Researcher: The target is a bacterial deoxyribose-phosphate aldolase: MCGRFPWRNSSIDVKVYETVQAIKDGAQEIDMVINIGKAMQKDWAYLKEEIKALADACHERGASLKVIFETDYITEEASIVKLCQICTEVEADYVKTSTGFGFVKGDDGRFSYEGATDQVLKLMKASVGPNVKIKASGGIRSLKRLLEVKEIGCHRAGATATIDMLEEAMAQLAD

The starting design is an 81-residue minibinder: EINALDFKFLSDGSIRLTIHFDYEYNDKEEIIEFAKKIKKEIPDDVSQEIKKMFYAIIIIVLGKDLSKDEIDIIKDIFGVN

Computed backbone of the complex, before any changes:
Amino acid sequence: MCGRFPWRNSSIDVKVYETVQAIKDGAQEIDMVINIGKAMQKDWAYLKEEIKALADACHERGASLKVIFETDYITEEASIVKLCQICTEVEADYVKTSTGFGFVKGDDGRFSYEGATDQVLKLMKASVGPNVKIKASGGIRSLKRLLEVKEIGCHRAGATATIDMLEEAMAQLAD
Amino acid sequence: EINALDFKFLSDGSIRLTIHFDYEYNDKEEIIEFAKKIKKEIPDDVSQEIKKMFYAIIIIVLGKDLSKDEIDIIKDIFGVN
């Protein structure tokens, strides 16, 4: 159960404080968003310190950490590989493509959600060590997509069941 | 204990799902007991479409090489017509 969602641009001390409070309130898994500004600057030392601080805070208290890359913003493949390596080194429990919300504001002012693409998921699968798991989240609204994500080798998926998913399930069961 | 399927019914009528693909079971009795556990957590008055969705996720996404008899048992658990 995700307790809280620390703000992605907050200082490391603030993120740690929020993480500890969420665990005290009963959270068993913590979702963190990396500092996007630092990631765009390729400040890997900062990001390693940030993720390690939260991983340590979680593990000291019996909780797990999921690190969200926000791959709609961090699109360079080398950066995604580097983040996967950092998460492996500091022993984060999961890496995740997005926050799991259904919308990101596009350049035209409309909200859209690209989420977990095959290319990003395959890159993450190839880049994490054996103890880091992958959660696919974002844009998973059909049984077909859910099975595709499973086949890539993701360990978890977040999905929102809508009329489309229900209709697909009905069609597949009729067969 | 590991729960292969977490879900929450939202106020807009949608259902938020988390599916754990790394869940493993050793025999058919385990996935049948899992299906019973899920059924108990679903509100009694949900539509047939919602029952079929949960049934489909268990059979198609989480199940491995289930026989017709095993599929029929799980179908009966959810009360799918």

Where do they meet?

Modeller: The binder's second strand and the following loop pair with the target's backbone from His155 to Ala161. Its second helix lies against the target helices bearing Leu146 and Leu166. All structures and binding outcomes here are computed, not measured.

Researcher: Binder Phe21, in that loop, touches target Leu146, Val149, Lys150 and Cys154 through Ala157. Assume Phe21 to Ala is introduced. Is binding predicted to drop?

Modeller: Yes, sharply, and the binder can no longer be placed reliably. The ring probably provides an anchor that a methyl group cannot. The starting design remains the parent, on which substitutions are made.

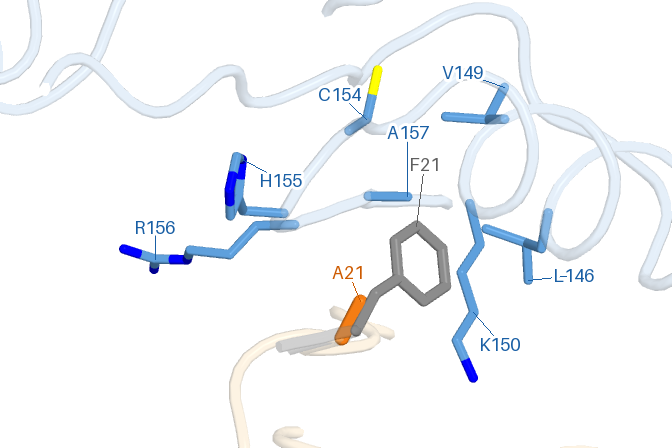
Phe21 to Ala, old side chain gray and new orange, with target residues including Leu146, Val149 and Lys150 in blue. Dashes in these pictures mark polar contacts in a single prediction; the text goes by what most predictions agree on, which may be fewer bonds.

Researcher: On the binder's strand, Thr18 touches target Arg156, and Ile19 touches target Leu146. Assess whether Thr18 to Asp with Ile19 to Val damages binding.

Modeller: It doesn't; predicted binding improves. Asp18 forms salt bridges with target Lys135 and Arg156, Val19 keeps the old contacts, and binder His20 gains a hydrogen bond to Arg156. Charge pairing is the likely reason, though this design doesn't separate the substitutions. Both carry forward.

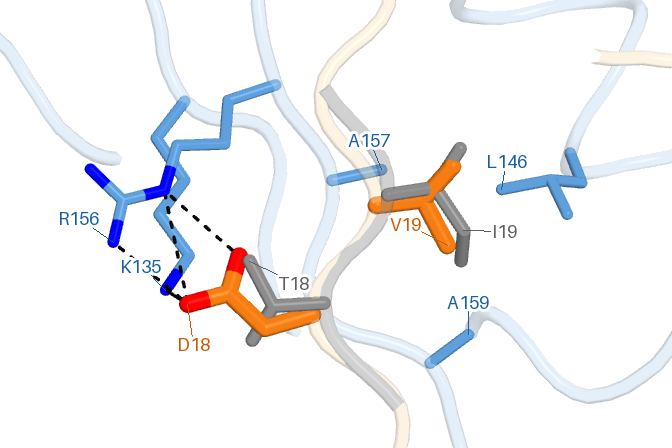
Thr18 to Asp and Ile19 to Val, with target Lys135, Leu146 and Arg156.

Researcher: Binder Leu17, on the same strand, rests on target Ala159 and Ala161, and Val19 on target Leu146. Is the interaction likely to be reinforced by Leu17 to Phe with Val19 to Ala?

Modeller: No, it is predicted to be undermined, so the parent stays. The strand slips, pairing positions 17 and 19 two residues further along the target, and Asp18 loses both salt bridges. Redistributing side-chain bulk may favor the shifted pairing.

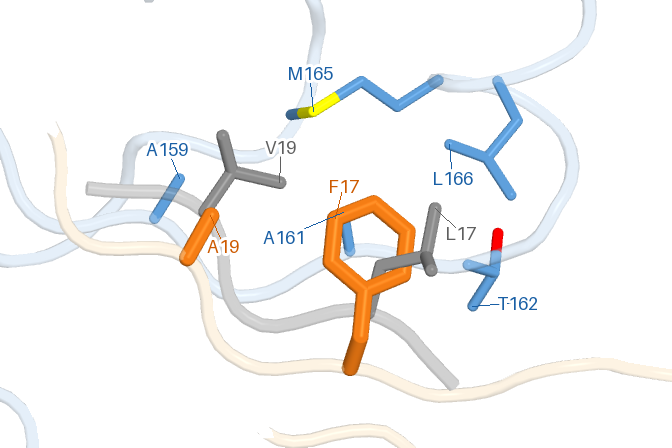
Leu17 to Phe and Val19 to Ala, the old binder overlaid on the new pose, with target Ala159, Ala161 and Met165.

Researcher: Take binder Leu17 again, against those alanines, and Phe21, against target Val149 and its neighbors. Does Leu17 to Ala with Phe21 to Gln reduce binding?

Modeller: Yes, predicted binding falls greatly, and neither is kept. The pose shifts and the binder's helix loses contacts. Gln21 hydrogen-bonds to the backbone of target Leu146 but retains little of the ring's packing, while Ala17 keeps only its backbone bond. Lost hydrophobic contact at either position could be responsible.

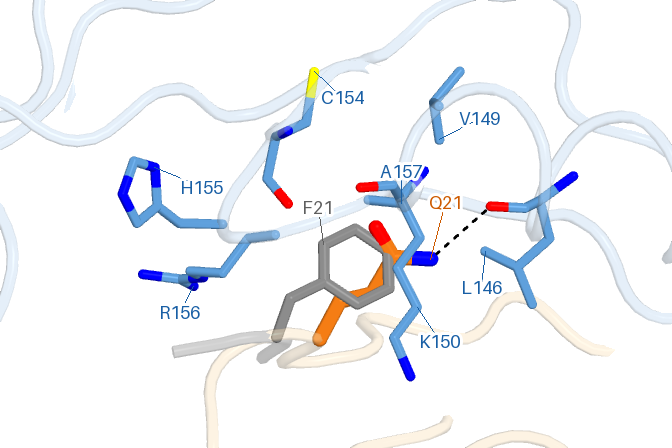
Phe21 to Gln, with target Leu146, Lys150 and His155.

Researcher: Lys52, on the binder's second helix, touches target Met170 and Leu173. Is the Lys52 to Thr design worse at binding than the parent?

Modeller: No, it's predicted to be better, and becomes the parent. Thr52 touches only Met170, and binder Phe21 loses contact with target Leu146, so the contacts don't explain the gain. A short, uncharged residue may suit this hydrophobic patch better.

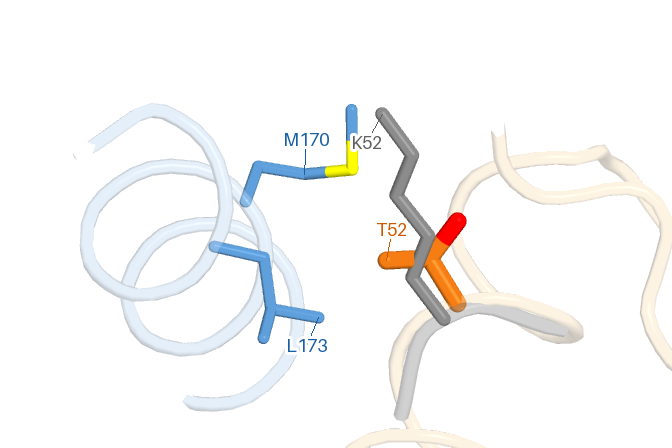
Lys52 to Thr, with target Met170 and Leu173.

Researcher: The binder's strand residue Ser14 grazes target Thr160 through Thr162, and its helix residue Met53 nestles against target Ala161, Met165 and Leu166. Ser14 to Gly with Met53 to Trp: keep or toss?

Modeller: Toss; modelled binding worsens. Trp53 retains only Leu166, and binder Leu17, Val19 and Glu49 lose some packing. The rigid ring may fit less well than flexible methionine, though Gly14, still at the fringe, could also loosen the strand.

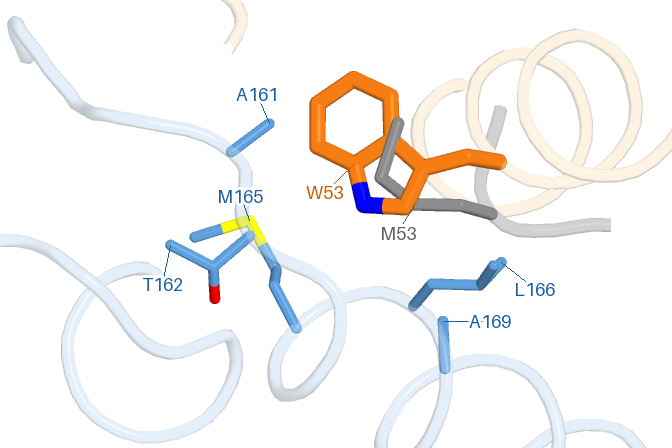
Met53 to Trp, with target Ala161, Met165 and Leu166.

Researcher: In the binder's loop, Asp22 forms a salt bridge with target Lys133 and touches His155. In its helix, Ile57 brushes target Leu143. Assume Asp22 to Gln and Ile57 to Trp are introduced. Is binding predicted to drop?

Modeller: Yes, steeply, so the parent stands. Gln22 loses the bridge. Trp57 reaches target Leu143, Leu146 and Met165, while binder Val19 and Leu17 lose their contacts with the latter two. Either the lost charge pair or crowding by tryptophan might explain it.

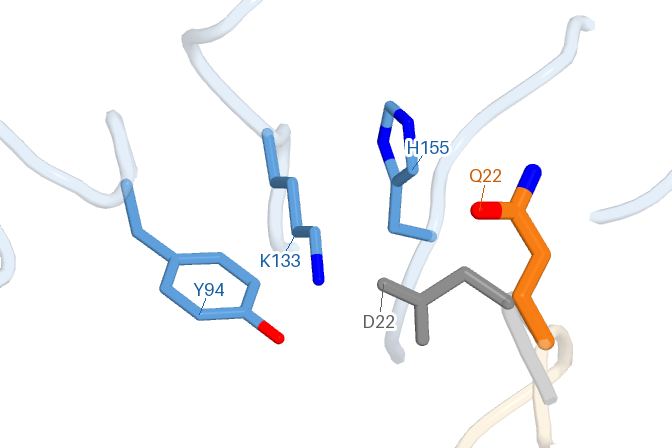
Asp22 to Gln, with target Tyr94, Lys133 and His155.

Researcher: On the binder's helix, Ile50 touches target Leu166, and Tyr55 touches target Leu173. Assess whether Ile50 to Val with Tyr55 to Phe damages binding.

Modeller: It doesn't; computed binding is stable. Both contacts survive, suggesting that the removed methyl and hydroxyl groups contribute little. The parent is unchanged.

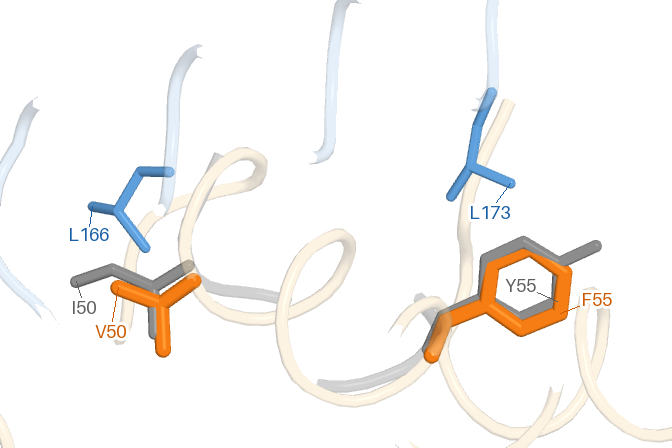
Ile50 to Val and Tyr55 to Phe, with target Leu166 and Leu173.

Researcher: Arg16, on the binder's strand, only skims target Ala159. Is the interaction likely to be reinforced by Arg16 to Gln?

Modeller: No, it's expected to stay much as it is, and Gln16 isn't adopted. It hydrogen-bonds to target Thr160 and the backbone of Ala159, but those bonds may merely replace ones made with water.

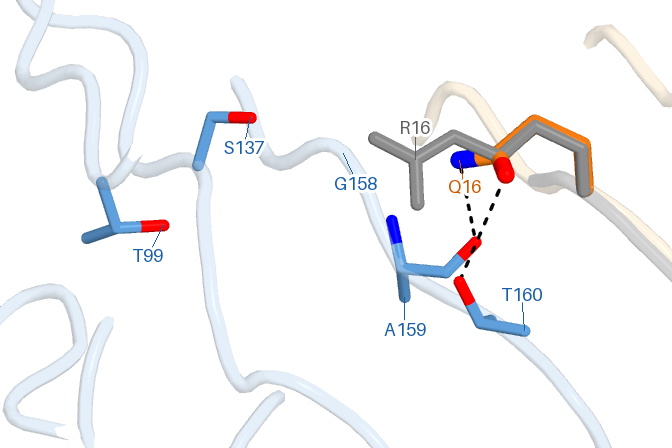
Arg16 to Gln, with target Ala159 and Thr160.

Researcher: Return to binder Asp22, paired with target Lys133. Does Asp22 to Gln alone reduce binding?

Modeller: No, predicted binding holds, and the parent stays. Gln22 just grazes target Lys150, while binder Phe21 and Thr52 pick up packing. The salt bridge appears dispensable, which points to Trp57 as the main cause of the earlier drop.

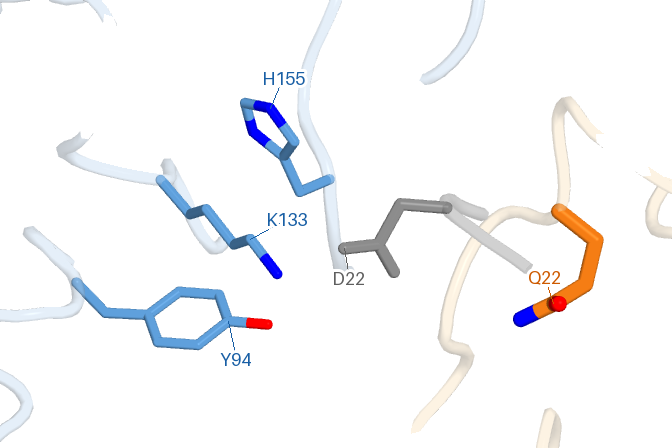
Asp22 to Gln, with target Tyr94, Lys133 and His155.

Researcher: Binder Phe21 sits against target Val149, Lys150 and His155 through Ala157, and binder Ile50 against target Leu166. Is the design with Phe21 to Leu and Ile50 to Val worse at binding than the parent?

Modeller: No, they're predicted to be comparable, and neither substitution carries forward. Leu21 keeps the ring's partners and adds target Cys154, while Val50 still reaches Leu166. Position 21 seems to need hydrophobic bulk, aromatic or not.

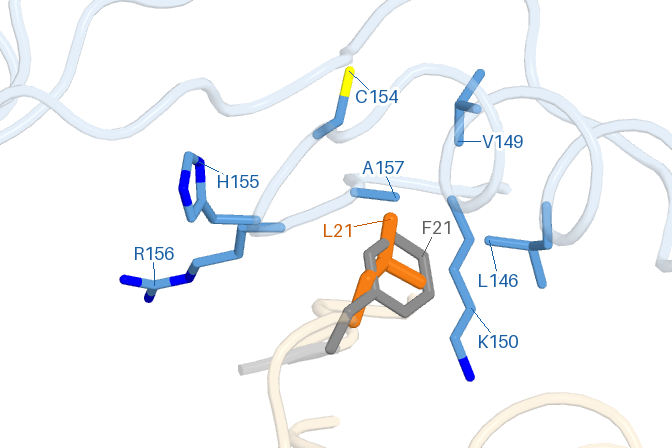
Phe21 to Leu, with target Val149, Lys150 and Cys154.

Researcher: Binder Arg16 hardly reaches target Ala159, and Ile59, on the binder's helix, has no consistent target contact. Arg16 to Asp with Ile59 to Lys: keep or toss?

Modeller: Keep; predicted binding improves, making this the parent. Asp16 only brushes target Ala159 and Thr160, and Lys59 finds no lasting partner. Binder Thr52 gains target Ala169 and Leu173, while binder Leu17 and Tyr55 lose packing. These contacts offer no clear explanation, and neither substitution can be credited alone.

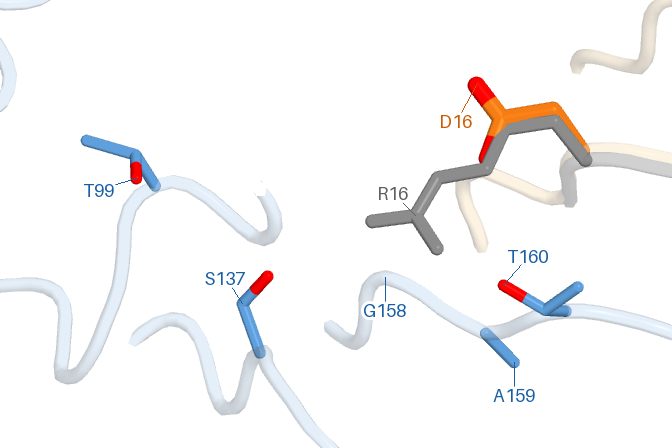
Arg16 to Asp, with target Ala159 and Thr160.

Researcher: Binder Leu17 now meets target Ala159 through both packing and a backbone hydrogen bond. Assume Leu17 to Val is introduced. Is binding predicted to drop?

Modeller: Yes, it's predicted to drop, so leucine stays. Val17 keeps the bond but loses the packing, binder Glu49 and Ile50 lose target Leu166, and binder Lys64 comes near the similarly charged target Lys150. Valine probably lacks leucine's reach.

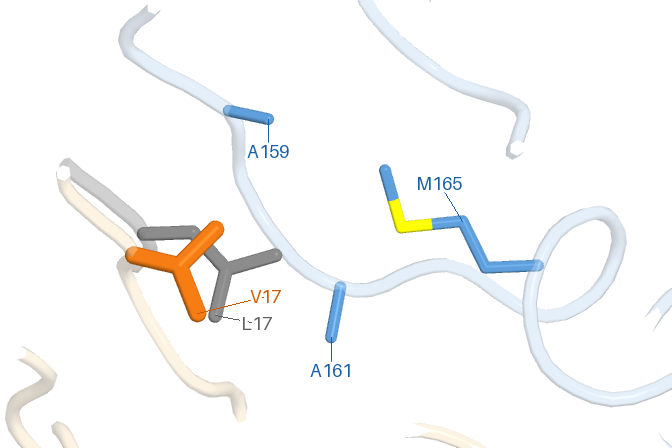
Leu17 to Val, with target Ala159, Ala161 and Met165.

Researcher: On the binder's helix, Ala56 touches target Leu143, and Leu62 grazes target Lys150. Assess whether Ala56 to Gln with Leu62 to Ile damages binding.

Modeller: It doesn't; modelled binding is about level, and the parent is retained. Gln56 adds packing against target Ala169 and a hydrogen bond to its backbone. Ile62 remains peripheral, and binder Val61 loses its backbone bond to Lys150. Gains and losses may cancel.

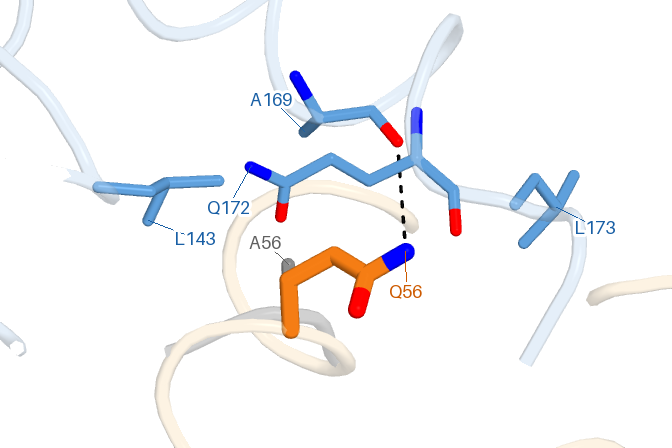
Ala56 to Gln, with target Leu143 and Ala169.

Researcher: Binder Val19 pairs with the backbone of target Ala157. Is the interaction likely to be reinforced by Val19 to Ile?

Modeller: No, the prediction leaves it about the same, so valine stays. Ile19 keeps the pairing and regains target Leu146, while binder Asp18 comes near the similarly charged target Glu29. Either side chain seems acceptable, suggesting that Asp18 drove the earlier joint improvement.

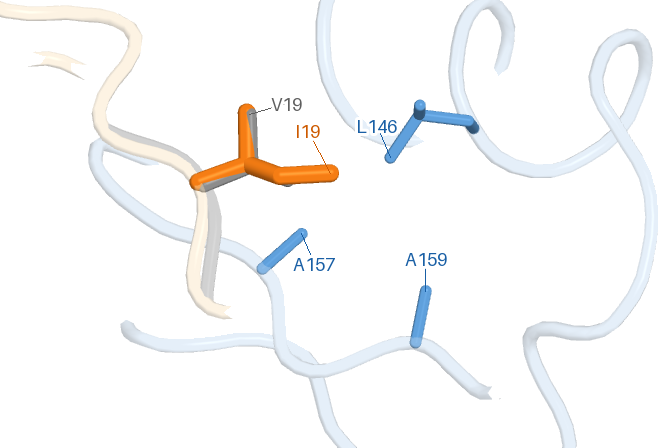
Val19 to Ile, with target Leu146, Ala157 and Ala159.

Researcher: Which design is best overall?

Modeller: The one carrying Arg16 to Asp, Thr18 to Asp, Ile19 to Val, Lys52 to Thr and Ile59 to Lys: EINALDFKFLSDGSIDLDVHFDYEYNDKEEIIEFAKKIKKEIPDDVSQEIKTMFYAIIKIVLGKDLSKDEIDIIKDIFGVN

It is predicted to bind far better than the starting design, with a confidently modelled interface.

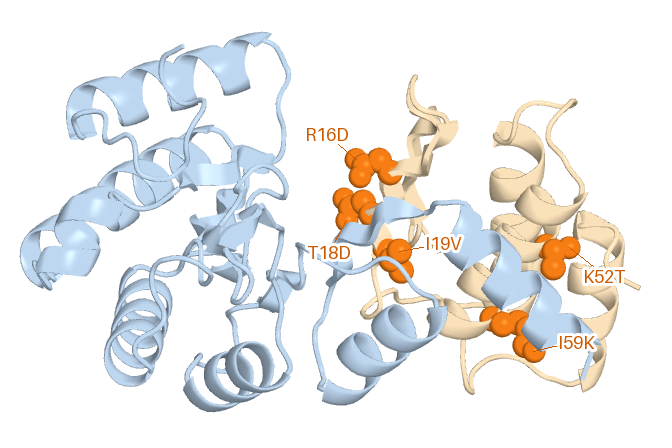
The final complex, target pale blue and binder pale orange, with side chains that differ from the start as orange spheres.

Researcher: What does this target want from a binder?

Modeller: The predictions favor a strand and loop whose positions 15, 17, 19 and 21 pair with the target's backbone. They favor leucine at 17, valine or isoleucine at 19, and phenylalanine or leucine as the anchor at 21. Aspartate at 18 complements target Lys135 and Arg156, whereas the charge at binder position 22 looks optional.

On the binder's helix, they favor threonine over lysine at 52, with Met53 and Ile60 covering the target's hydrophobic surface. Binder Asp16 and Lys59 are supported only as a pair.

They argue against shrinking binder position 17 or putting alanine at 21. Less certainly, since these came with other substitutions, they disfavor glutamine at 21, tryptophan at 53 or 57, and phenylalanine at 17 combined with alanine at 19. Extra hydrogen bonds from positions 16 and 56 bring no predicted gain.